# Editing a minibinder against a hexapeptide repeat of succinyl-transferase

The binder covered two short strands, and the loops around them, toward the C-terminal end of its target, a hexapeptide repeat of succinyl-transferase from Hyphomicrobiales. No binding was measured; all structures and outcomes here were computed.

Target sequence: MKEAIRKLVRLAPVTILVRLSMWAIGAALRAASVLKTAALFPHAAELPYCHWSVTVKNAENIRLGQGVVIGPKCTLGATGGITLGDHVRLSEGVMIESAGLDFTRDPPYPHVHRPIFIEEGVWIGAHAVILAGVTVGARSIVGAGAVVSRSVPADTIVAGTGVNQWPRQEGRTHRGER

Starting binder: MSDAERKRRVLVVLEDGSYYVAYLTRAGIMELFEELLGTGQSFVIHEISEDADPREAAEQTKRDLPSFFREQ

Here is the predicted structure of the unmutated complex.
């Protein structure tokens, strides 16, 4: 079955039909991206490029500079506010989440919201996560897959998916854990 | 006069807590970034002033961005 399908697809007329169909679908999705972006950001001075697959919560709380690019499959949770400065680029699958829970209170935990600022010229690599209250300073680079839980100074590169390992306390059971 | 051609004093702090200083243009920093990405480790790269003590700067970097470094 699979070999017969592969041989059929390699025929030039079938390949051309498949490529034309993919082109037409692509054009429709690009038009959908423009329409969705205009609907999400009706007051933006310049519409960003925003792929149609992007998920936005509370778009009214997002502020945009010029030349912003939001790649496919990004998630922007703007309940606490998100500011994207001029020429900010979000690669595929980036998550920016301005909401969290206050675990210092009893369940059900209250929501907390802290604004996120991605300053001008920042590039955020694929599948990176920016957490509530973080400022990523101007012209900084966040490497793919990084989780940013604290503010990054300007002109700084942070990267890596390394595992943080904290030493366990050895030989001691803490009685204060009650 | 080109900012792109200026060599910067750059601190590199690696996942294991080791650090070093390099003098790199913007293009050199991007080459280093790509090289370090290939190692799979976490790192932080930033410019430091000529007056800065690299040891103190690295310790501050580890305090500012602790999730990128192994303990010790």
């Amino acid at each position: 079955m699979k070999e017969a399908i592969r041989k059929l697809v390699r025929l030039a007329p079938v390949t051309i039909l498949v490529r034309l169909s993919m082109w037409a679908i692509g054009a429709a999705l690009r038009a959908a991206s423009v329409l969705k972006t205009a609907a999400l950001f009706p007051h933006a001075a310049e519409l960003p490029y925003c792929h149609w697959s992007v998920t936005v919560k509370n778009a009214e709380n997002i502020r945009l500079g010029q030349g912003v690019v939001i790649g496919p499959k990004c998630t922007l949770g703007a309940t606490g506010g998100i500011t994207l400065g001029d020429h900010v680029r979000l690669s595929e699958g980036v998550m920016i989440e301005s909401a969290g829970l206050d675990f210092t209170r009893d369940p059900p935990y209250p929501h907390v919201h802290r604004p996120i600022f991605i300053e001008e010229g920042v590039w955020i690599g694929a599948h990176a996560v920016i957490l509530a209250g973080v400022t990523v300073g101007a012209r900084s680079i966040v490497g793919a897959g990084a989780v940013v839980s604290r503010s990054v100074p300007a002109d700084t590169i942070v990267a890596g998916t390394g595992v943080n390992q904290w030493p366990r306390q050895e030989g001691r059971t803490h009685r204060g854990e009650r | 006069m080109s900012d792109a051609e200026r060599k910067r004093r750059v601190l590199v702090v690696l996942e294991d807590g080791s650090y070093y200083v390099a003098y790199l243009t913007r293009a050199g920093i991007m080459e280093l970034f790509e090289e370090l990405l290939g190692t799979g480790q976490s790192f932080v790269i930033h410019e430091i002033s000529e007056d800065a003590d690299p040891r103190e700067a690295a310790e501050q970097t580890k305090r500012d961005l602790p999730s990128f470094f192994r303990e010790q």

The binder had 72 residues, so any higher number belongs to the target. Its third strand paired with the target's backbone at Ile157 and Ala159, its first helix lay against Ile141, and its tail ran past Arg150. Each variant edited the current lead, the best binder up to that point.

## Variant 1

Leucine 65 to asparagine replaced a tail residue that grazed the target's Arg150, Ser151, Val152 and Val158. Checked in silico, it looked like a large downgrade, and the starting design remained the current lead. The variant could not be placed reliably on the target. Leucine's contacts were light, but a polar amide probably could not replace its hydrocarbon beside two valines.

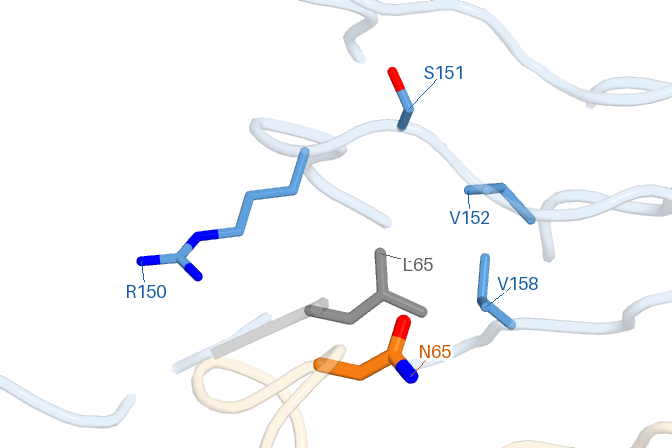
Leucine 65 to asparagine near Arg150, Val152 and Val158, with the old side chain gray, the new one orange and target residues blue. Throughout, dashed lines are the polar contacts of just the one model drawn; the text goes by what most predictions agree on, which may be fewer bonds.

## Variant 2

Glutamate 71 to leucine changed a residue resting on the target's Pro167. The predicted outcome for engagement of the target was essentially no change, and the edit was not kept. Leu71 lay against Asn164 instead and hydrogen-bonded to it through the backbone, so one peripheral contact had apparently been traded for another.

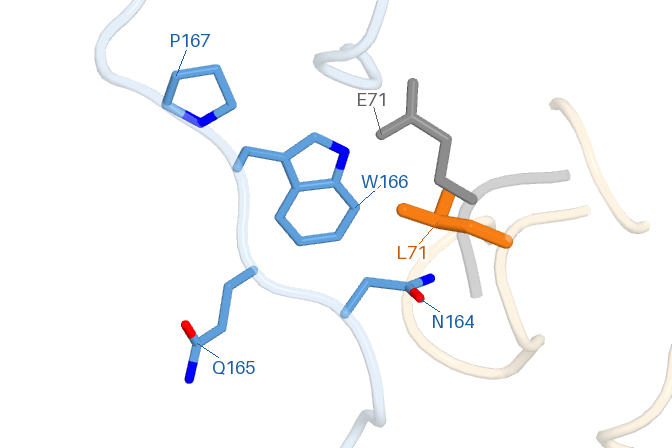
Glutamate 71 to leucine beside the target's Asn164 and Pro167.

## Variant 3

This variant combined isoleucine 29 to leucine, methionine 30 to alanine, phenylalanine 43 to leucine and leucine 65 to lysine. Ile29 had brushed Ile157, Met30 had covered Ile141, Phe43 had paired with Ala159, and Leu65 had skimmed the Val152 patch. Together they brought a steep decline in predicted binding, and were discarded. No convincing complex emerged. Shrinking two hydrophobic side chains and charging another probably stripped away packing, though the individual costs were unknown.

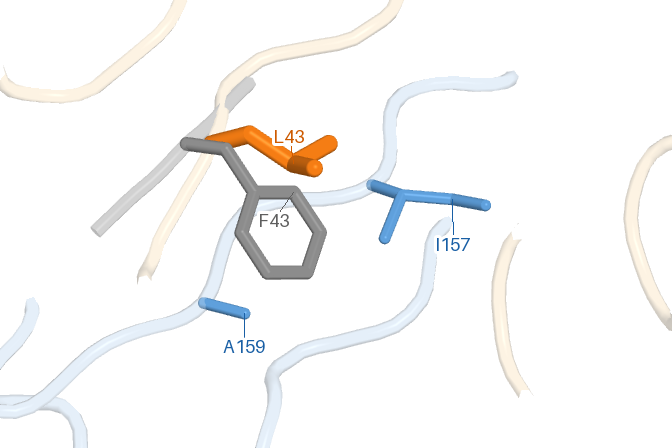
Phenylalanine 43 to leucine, overlaid on the earlier pose, near the target's Ile157 and Ala159.

## Variant 4

The edits were glutamine 41 to arginine, serine 42 to alanine, arginine 70 to tyrosine and glutamate 71 to aspartate. The first three residues had lightly met the target between Ala159 and Asn164, while Glu71 rested on Pro167. The computed result looked like a downgrade, so the current lead stood. The binder's placement became uncertain, which these marginal contacts did not explain.

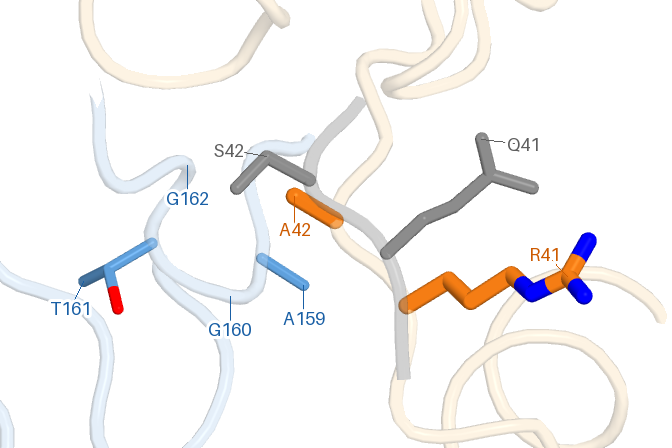
Serine 42 to alanine and glutamine 41 to arginine beside the target's Ala159 to Gly162.

## Variant 5

Alanine 22 to lysine, glutamate 47 to glutamine, serine 67 to glutamate and glutamine 72 to asparagine came together. Glu47 had grazed Asp155, and Ser67 had grazed Val147, Ser149 and Asn164; the other two had no lasting contact. The predicted outcome for engagement was an improvement, and this variant became the current lead.

Glu67 now hydrogen-bonded to Ser149 and to the backbone of Ser149 and Arg150, and leaned against Arg150. A carboxylate on a longer arm is well suited to reaching a loop's backbone NH groups. Gln47 also removed a negative charge beside Asp155. Either could have helped, but neither was tested alone.

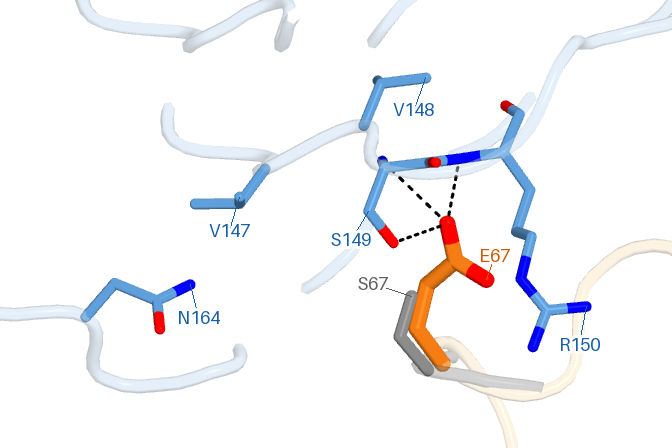
Serine 67 to glutamate beside the target's Val147, Ser149, Arg150 and Asn164.

## Variant 6

Phenylalanine 33 to tryptophan accompanied glycine 40 to histidine, glutamine 41 to threonine and leucine 65 to tyrosine. Phe33 had covered Ile141, Gly143 and Ile157, and Leu65 now sat against Arg150; positions 40 and 41 stayed clear of the target. Introducing the set gave a sharp fall in modelled binding, and it was dropped. No dependable pose was found. The larger rings may have crowded the interface, or losing glycine may have strained the binder's loop.

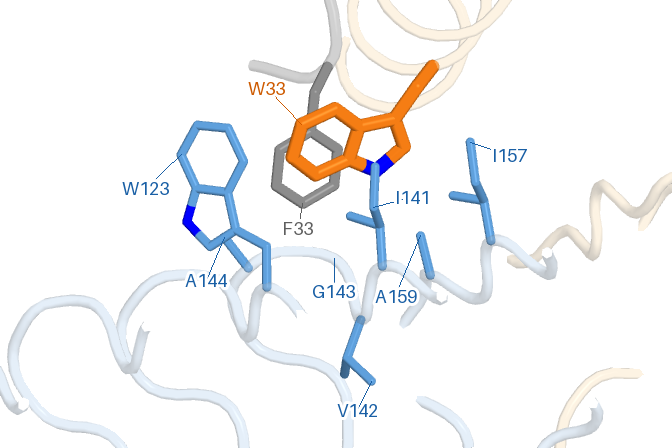
Phenylalanine 33 to tryptophan among the target's Trp123, Ile141, Gly143 and Ile157.

## Variant 7

The edits were arginine 8 to lysine, histidine 46 to arginine, aspartate 64 to asparagine and glutamate 71 to leucine. His46 had rested on Thr156 and Asp64 had brushed Arg150, while the others made no persistent contact. In silico this looked like an upgrade, and all four passed into the current lead.

The edited positions kept their contacts, but the binder's Gln47 now lay against Asp155 and formed a backbone hydrogen bond with it, extending the strand pairing. Arg46's positive charge near that aspartate may have encouraged this, though no edit could be credited individually.

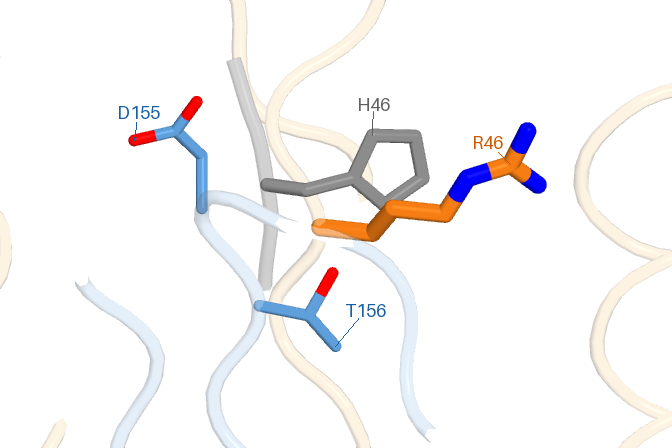
Histidine 46 to arginine beside the target's Asp155 and Thr156.

## Variant 8

Leucine 37 to glutamate altered a first-helix residue that only just reached the target's Ala159. The computed outcome for engagement was a gain, and the edit joined the current lead. Glu37 brushed Gly143 and Ala144, while the binder's Phe69 gained a backbone hydrogen bond to Asn164. A long polar side chain may have suited this rim position better than a little-used leucine, but the contacts offered no clear explanation.

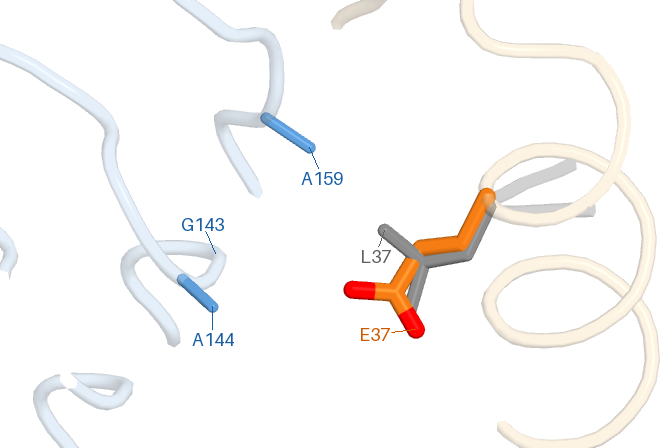
Leucine 37 to glutamate near the target's Gly143, Ala144 and Ala159.

## Variant 9

This variant joined serine 49 to alanine, alanine 58 to valine, asparagine 64 to glutamate and arginine 70 to proline. Only Asn64 and Arg70 had reached the target, grazing Arg150 and Asn164 respectively. What followed was a decline in predicted binding, and the edits were set aside.

Glu64 skimmed Arg150, Ser151 and Pro153, and Pro70 skimmed Val163. The binder's Leu65 shifted from Arg150 to Val152 and Val158, Glu15 lost its contact with Val163, and Phe69 lost its bond to Asn164. Proline restricts the backbone and may have redirected the tail.

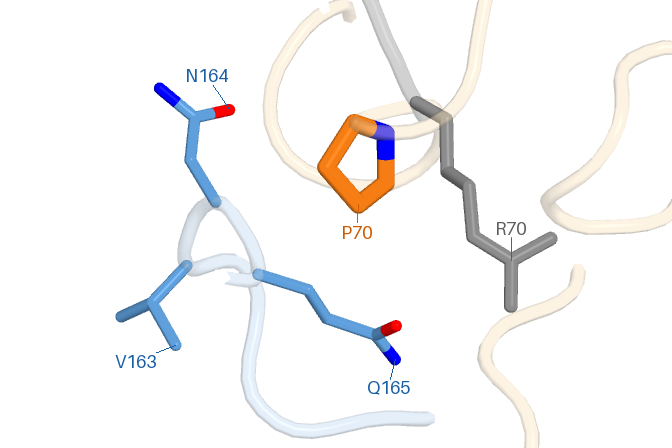
Arginine 70 to proline near the target's Val163, Asn164 and Gln165, with the old binder overlaid on the new pose.

## Variant 10

Phenylalanine 69 to isoleucine changed the residue whose backbone bonded to the target's Asn164. On computation it looked like a severe downgrade, and Phe69 stayed. The complex could no longer be modelled with confidence. Isoleucine has the same backbone groups, so the contact alone did not explain this; perhaps the ring supported the tail's shape, or a β-branched side chain distorted it.

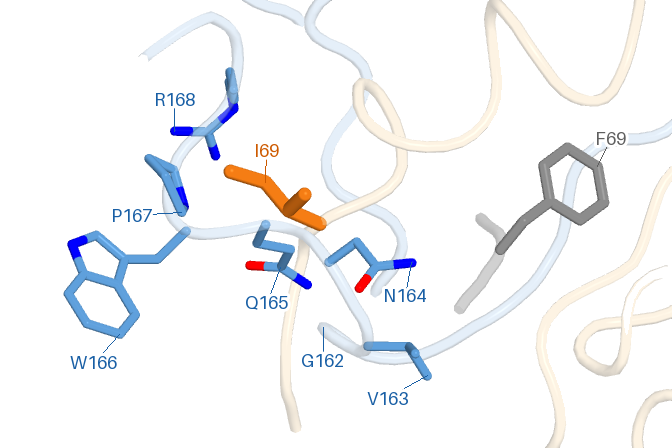
Phenylalanine 69 to isoleucine, overlaid on the earlier pose, along the target's Gly162 to Arg168.

## Variant 11

Glutamate 37 to phenylalanine came with phenylalanine 43 to isoleucine, glutamine 47 to histidine and glutamate 67 to histidine. Glu37 had brushed Gly143 and Ala144, Phe43 and Gln47 had paired with Ala159 and Asp155, and Glu67 had bonded to Ser149 and Arg150. The predicted outcome for engagement was a heavy loss, leaving the current lead in place. No reliable pose remained. Altering both ends of the paired strand while removing the tail's carboxylate may have loosened several anchors at once.

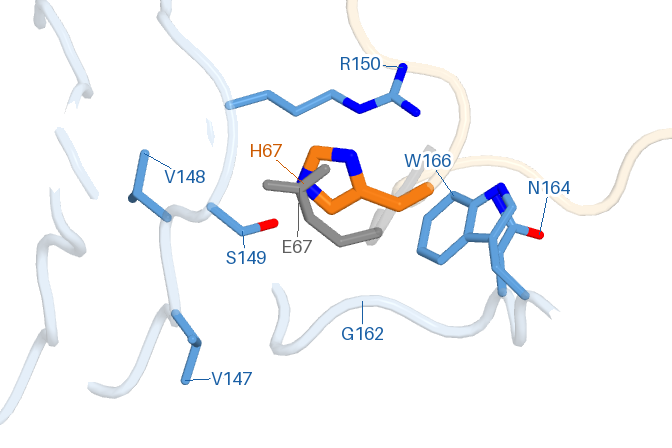
Glutamate 67 to histidine near the target's Val147, Ser149 and Arg150.

## Variant 12

The edits were valine 44 to isoleucine, serine 49 to aspartate, leucine 65 to phenylalanine and glutamate 67 to serine. Val44 had met Val158, Ser49 had no regular partner, Leu65 had met Arg150, and Glu67 had bonded to the Ser149 loop. Introducing them produced a large drop in expected binding, and none was kept.

Ile44 still met Val158, Phe65 spread over Arg150, Val152, Pro153 and Val158, and the binder's Arg63 gained a backbone bond to Arg150. Ser67, however, lost the glutamate's hydrogen bonds and merely brushed Gly162 to Asn164. Broader packing apparently could not make up for that anchor, or the ring itself displaced the tail.

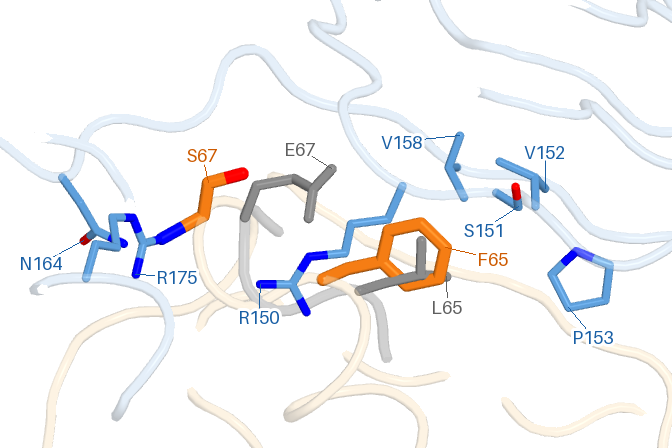
Glutamate 67 to serine and leucine 65 to phenylalanine near the target's Arg150, Val152, Val158 and Asn164.

## Variant 13

This set comprised glutamate 15 to lysine, isoleucine 29 to phenylalanine, glutamate 37 to aspartate and arginine 46 to glutamine. Glu15 had rested on Val163; the others had lightly touched Ile157, the Gly143 turn, and Asp155 and Thr156, respectively. Checked in silico, it looked far weaker and was rejected. Its placement was uncertain. Added bulk at position 29 or the altered charges could have been responsible, but the contacts did not say which.

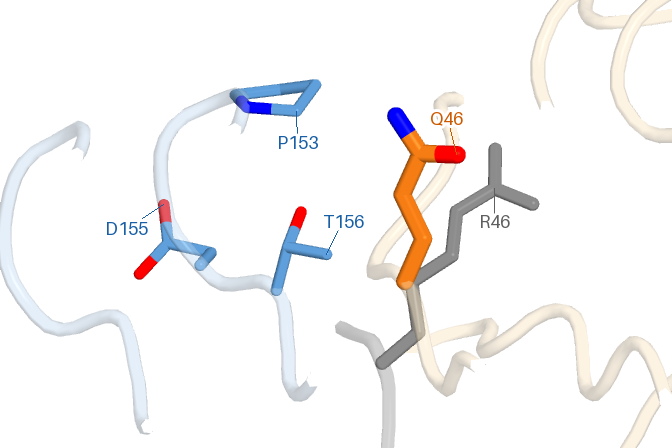
Arginine 46 to glutamine beside the target's Pro153, Asp155 and Thr156.

## Variant 14

Isoleucine 45 to tryptophan was combined with asparagine 64 to threonine, glutamate 67 to threonine and phenylalanine 68 to valine. Ile45 had paired with Ile157, Asn64 had grazed Arg150, Glu67 had held the Ser149 loop, and Phe68 had covered Ala146, Val158 and Ala159. The modelled outcome for engagement was a major loss, so the current lead stayed. No trustworthy complex formed. Tryptophan was plausibly too bulky for the strand junction, and threonine and valine too short to reach the old partners.

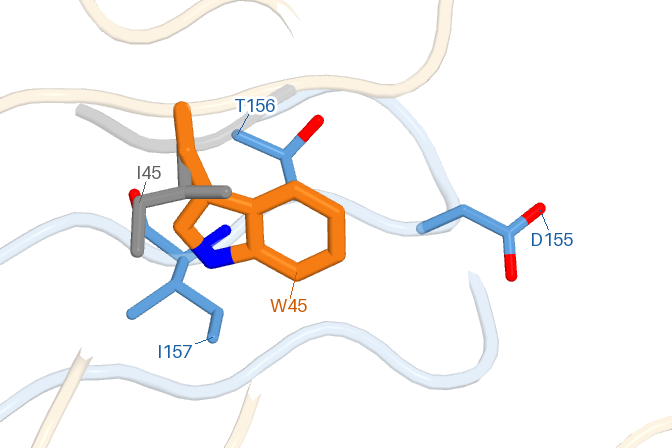
Isoleucine 45 to tryptophan, overlaid on the earlier pose, beside the target's Asp155, Thr156 and Ile157.

## Variant 15

Asparagine 64 to aspartate restored the original residue at a position grazing the target's Arg150. It brought no real shift in predicted binding, and Asn64 was retained. Asp64 grazed Arg150 likewise, while Leu65's contact with Arg150 and Phe69's bond to Asn164 disappeared. Those two contacts therefore seemed dispensable, and Asn64 was unlikely to explain the gain in variant 7.

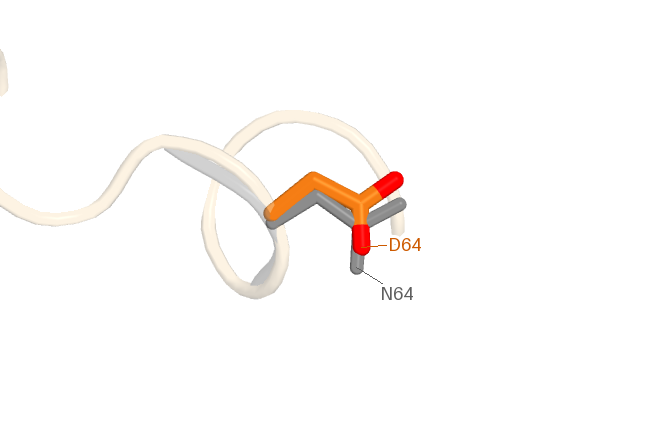
Asparagine 64 to aspartate, with no target residue near enough to be drawn.

## Variant 16

The edits were phenylalanine 33 to histidine, arginine 63 to tyrosine, glutamate 67 to arginine and phenylalanine 68 to methionine. Phe33 had covered Ile141 and Ile157, Arg63 had brushed Arg150, Glu67 had bonded to the Ser149 loop, and Phe68 had lain over Ala146, Val158 and Ala159. The prediction looked like a drastic downgrade, and nothing was carried forward. No pose was dependable. Two hydrophobic rings were gone, and Arg67 probably clashed in charge with Arg150.

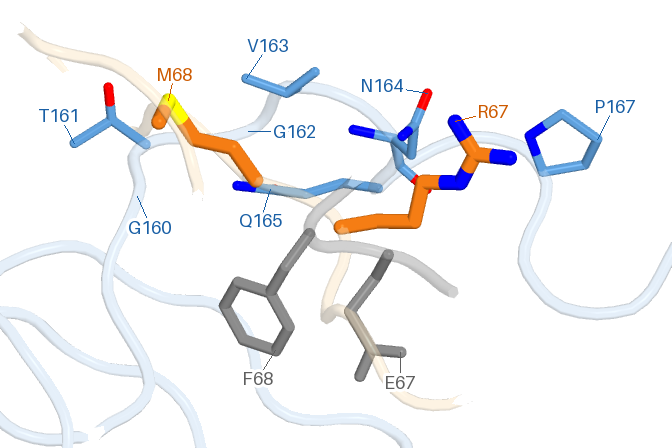
Glutamate 67 to arginine and phenylalanine 68 to methionine, overlaid on the earlier pose, along the target's Gly160 to Gln165.

## Variant 17

Methionine 30 to alanine accompanied valine 44 to isoleucine, glutamate 67 to arginine and arginine 70 to asparagine. The old residues had met Ile141, Val158, the Ser149 loop and, faintly, Asn164. The predicted outcome for engagement was much poorer, and the current lead held. The binder had no convincing placement. Alanine likely left Ile141 exposed, and arginine could not accept hydrogen bonds as glutamate had.

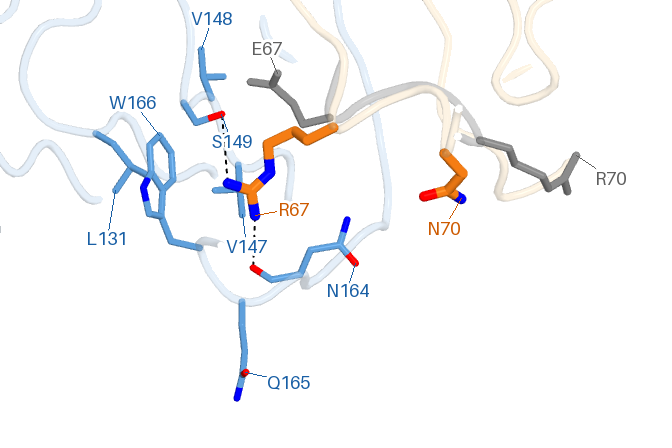
Glutamate 67 to arginine and arginine 70 to asparagine near the target's Val147, Ser149 and Asn164.

## Variant 18

This variant carried glutamate 15 to methionine, phenylalanine 33 to leucine, proline 66 to arginine and leucine 71 to methionine. Glu15 had met Val163, Phe33 had covered Ile141 and Ile157, Pro66 had rested on Arg150 and bonded through its backbone to Asn164, and Leu71 had grazed Asn164. Introducing these gave a steep decline in computed binding, so they were dropped. The pose was again unreliable. Arg66 may have both relaxed the tail and repelled Arg150, while Leu33 offered less surface than the ring.

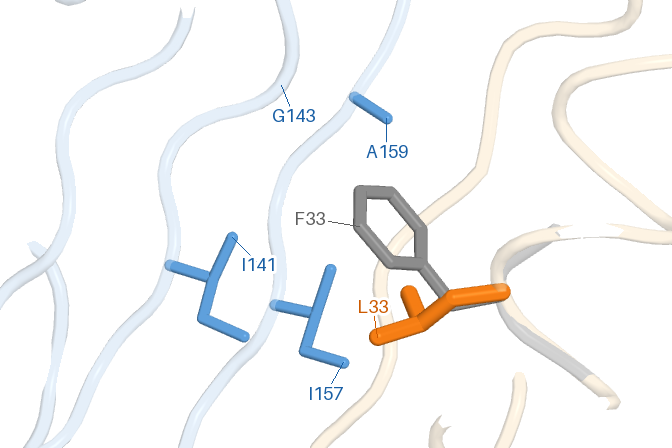
Phenylalanine 33 to leucine, overlaid on the earlier pose, among the target's Ile141, Gly143, Ile157 and Ala159.

## What this target wants from a binder

The best design was variant 8, which also carried the edits of variants 5 and 7. It was predicted to bind far better than the start, with a confidently modelled interface.

Final binder: MSDAERKKRVLVVLEDGSYYVKYLTRAGIMELFEELEGTGQSFVIRQISEDADPREAAEQTKRNLPEFFRLN

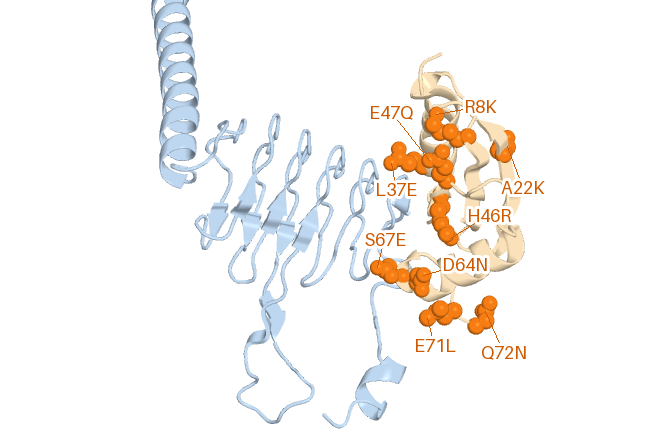
The final complex, with the target pale blue, the binder pale orange and side chains that differ from the start as orange spheres.

The predictions favored a binder strand paired along the target's edge, with Phe43, Ile45 and Gln47 bonded to Ala159, Ile157 and Asp155, and Val44 against Val158. Beside it they favored hydrophobic cover: Met30 and Phe33 over Ile141, and Phe68 over Ala146, Val158 and Ala159. In the tail they favored a medium aliphatic residue at 65, proline at 66, a glutamate at 67 bonding to Ser149 and Arg150, and an aromatic ring at 69. At the rim, glutamate was preferred to leucine at 37, while the swaps tested alone at 64 and 71 mattered little.

The clearest things to avoid were asparagine at 65 and isoleucine at 69, each heavily penalized on its own. The predictions also disfavored resizing the hydrophobic anchors, replacing Glu67 and adding positive charge beside Arg150, although that evidence came only from combined edits.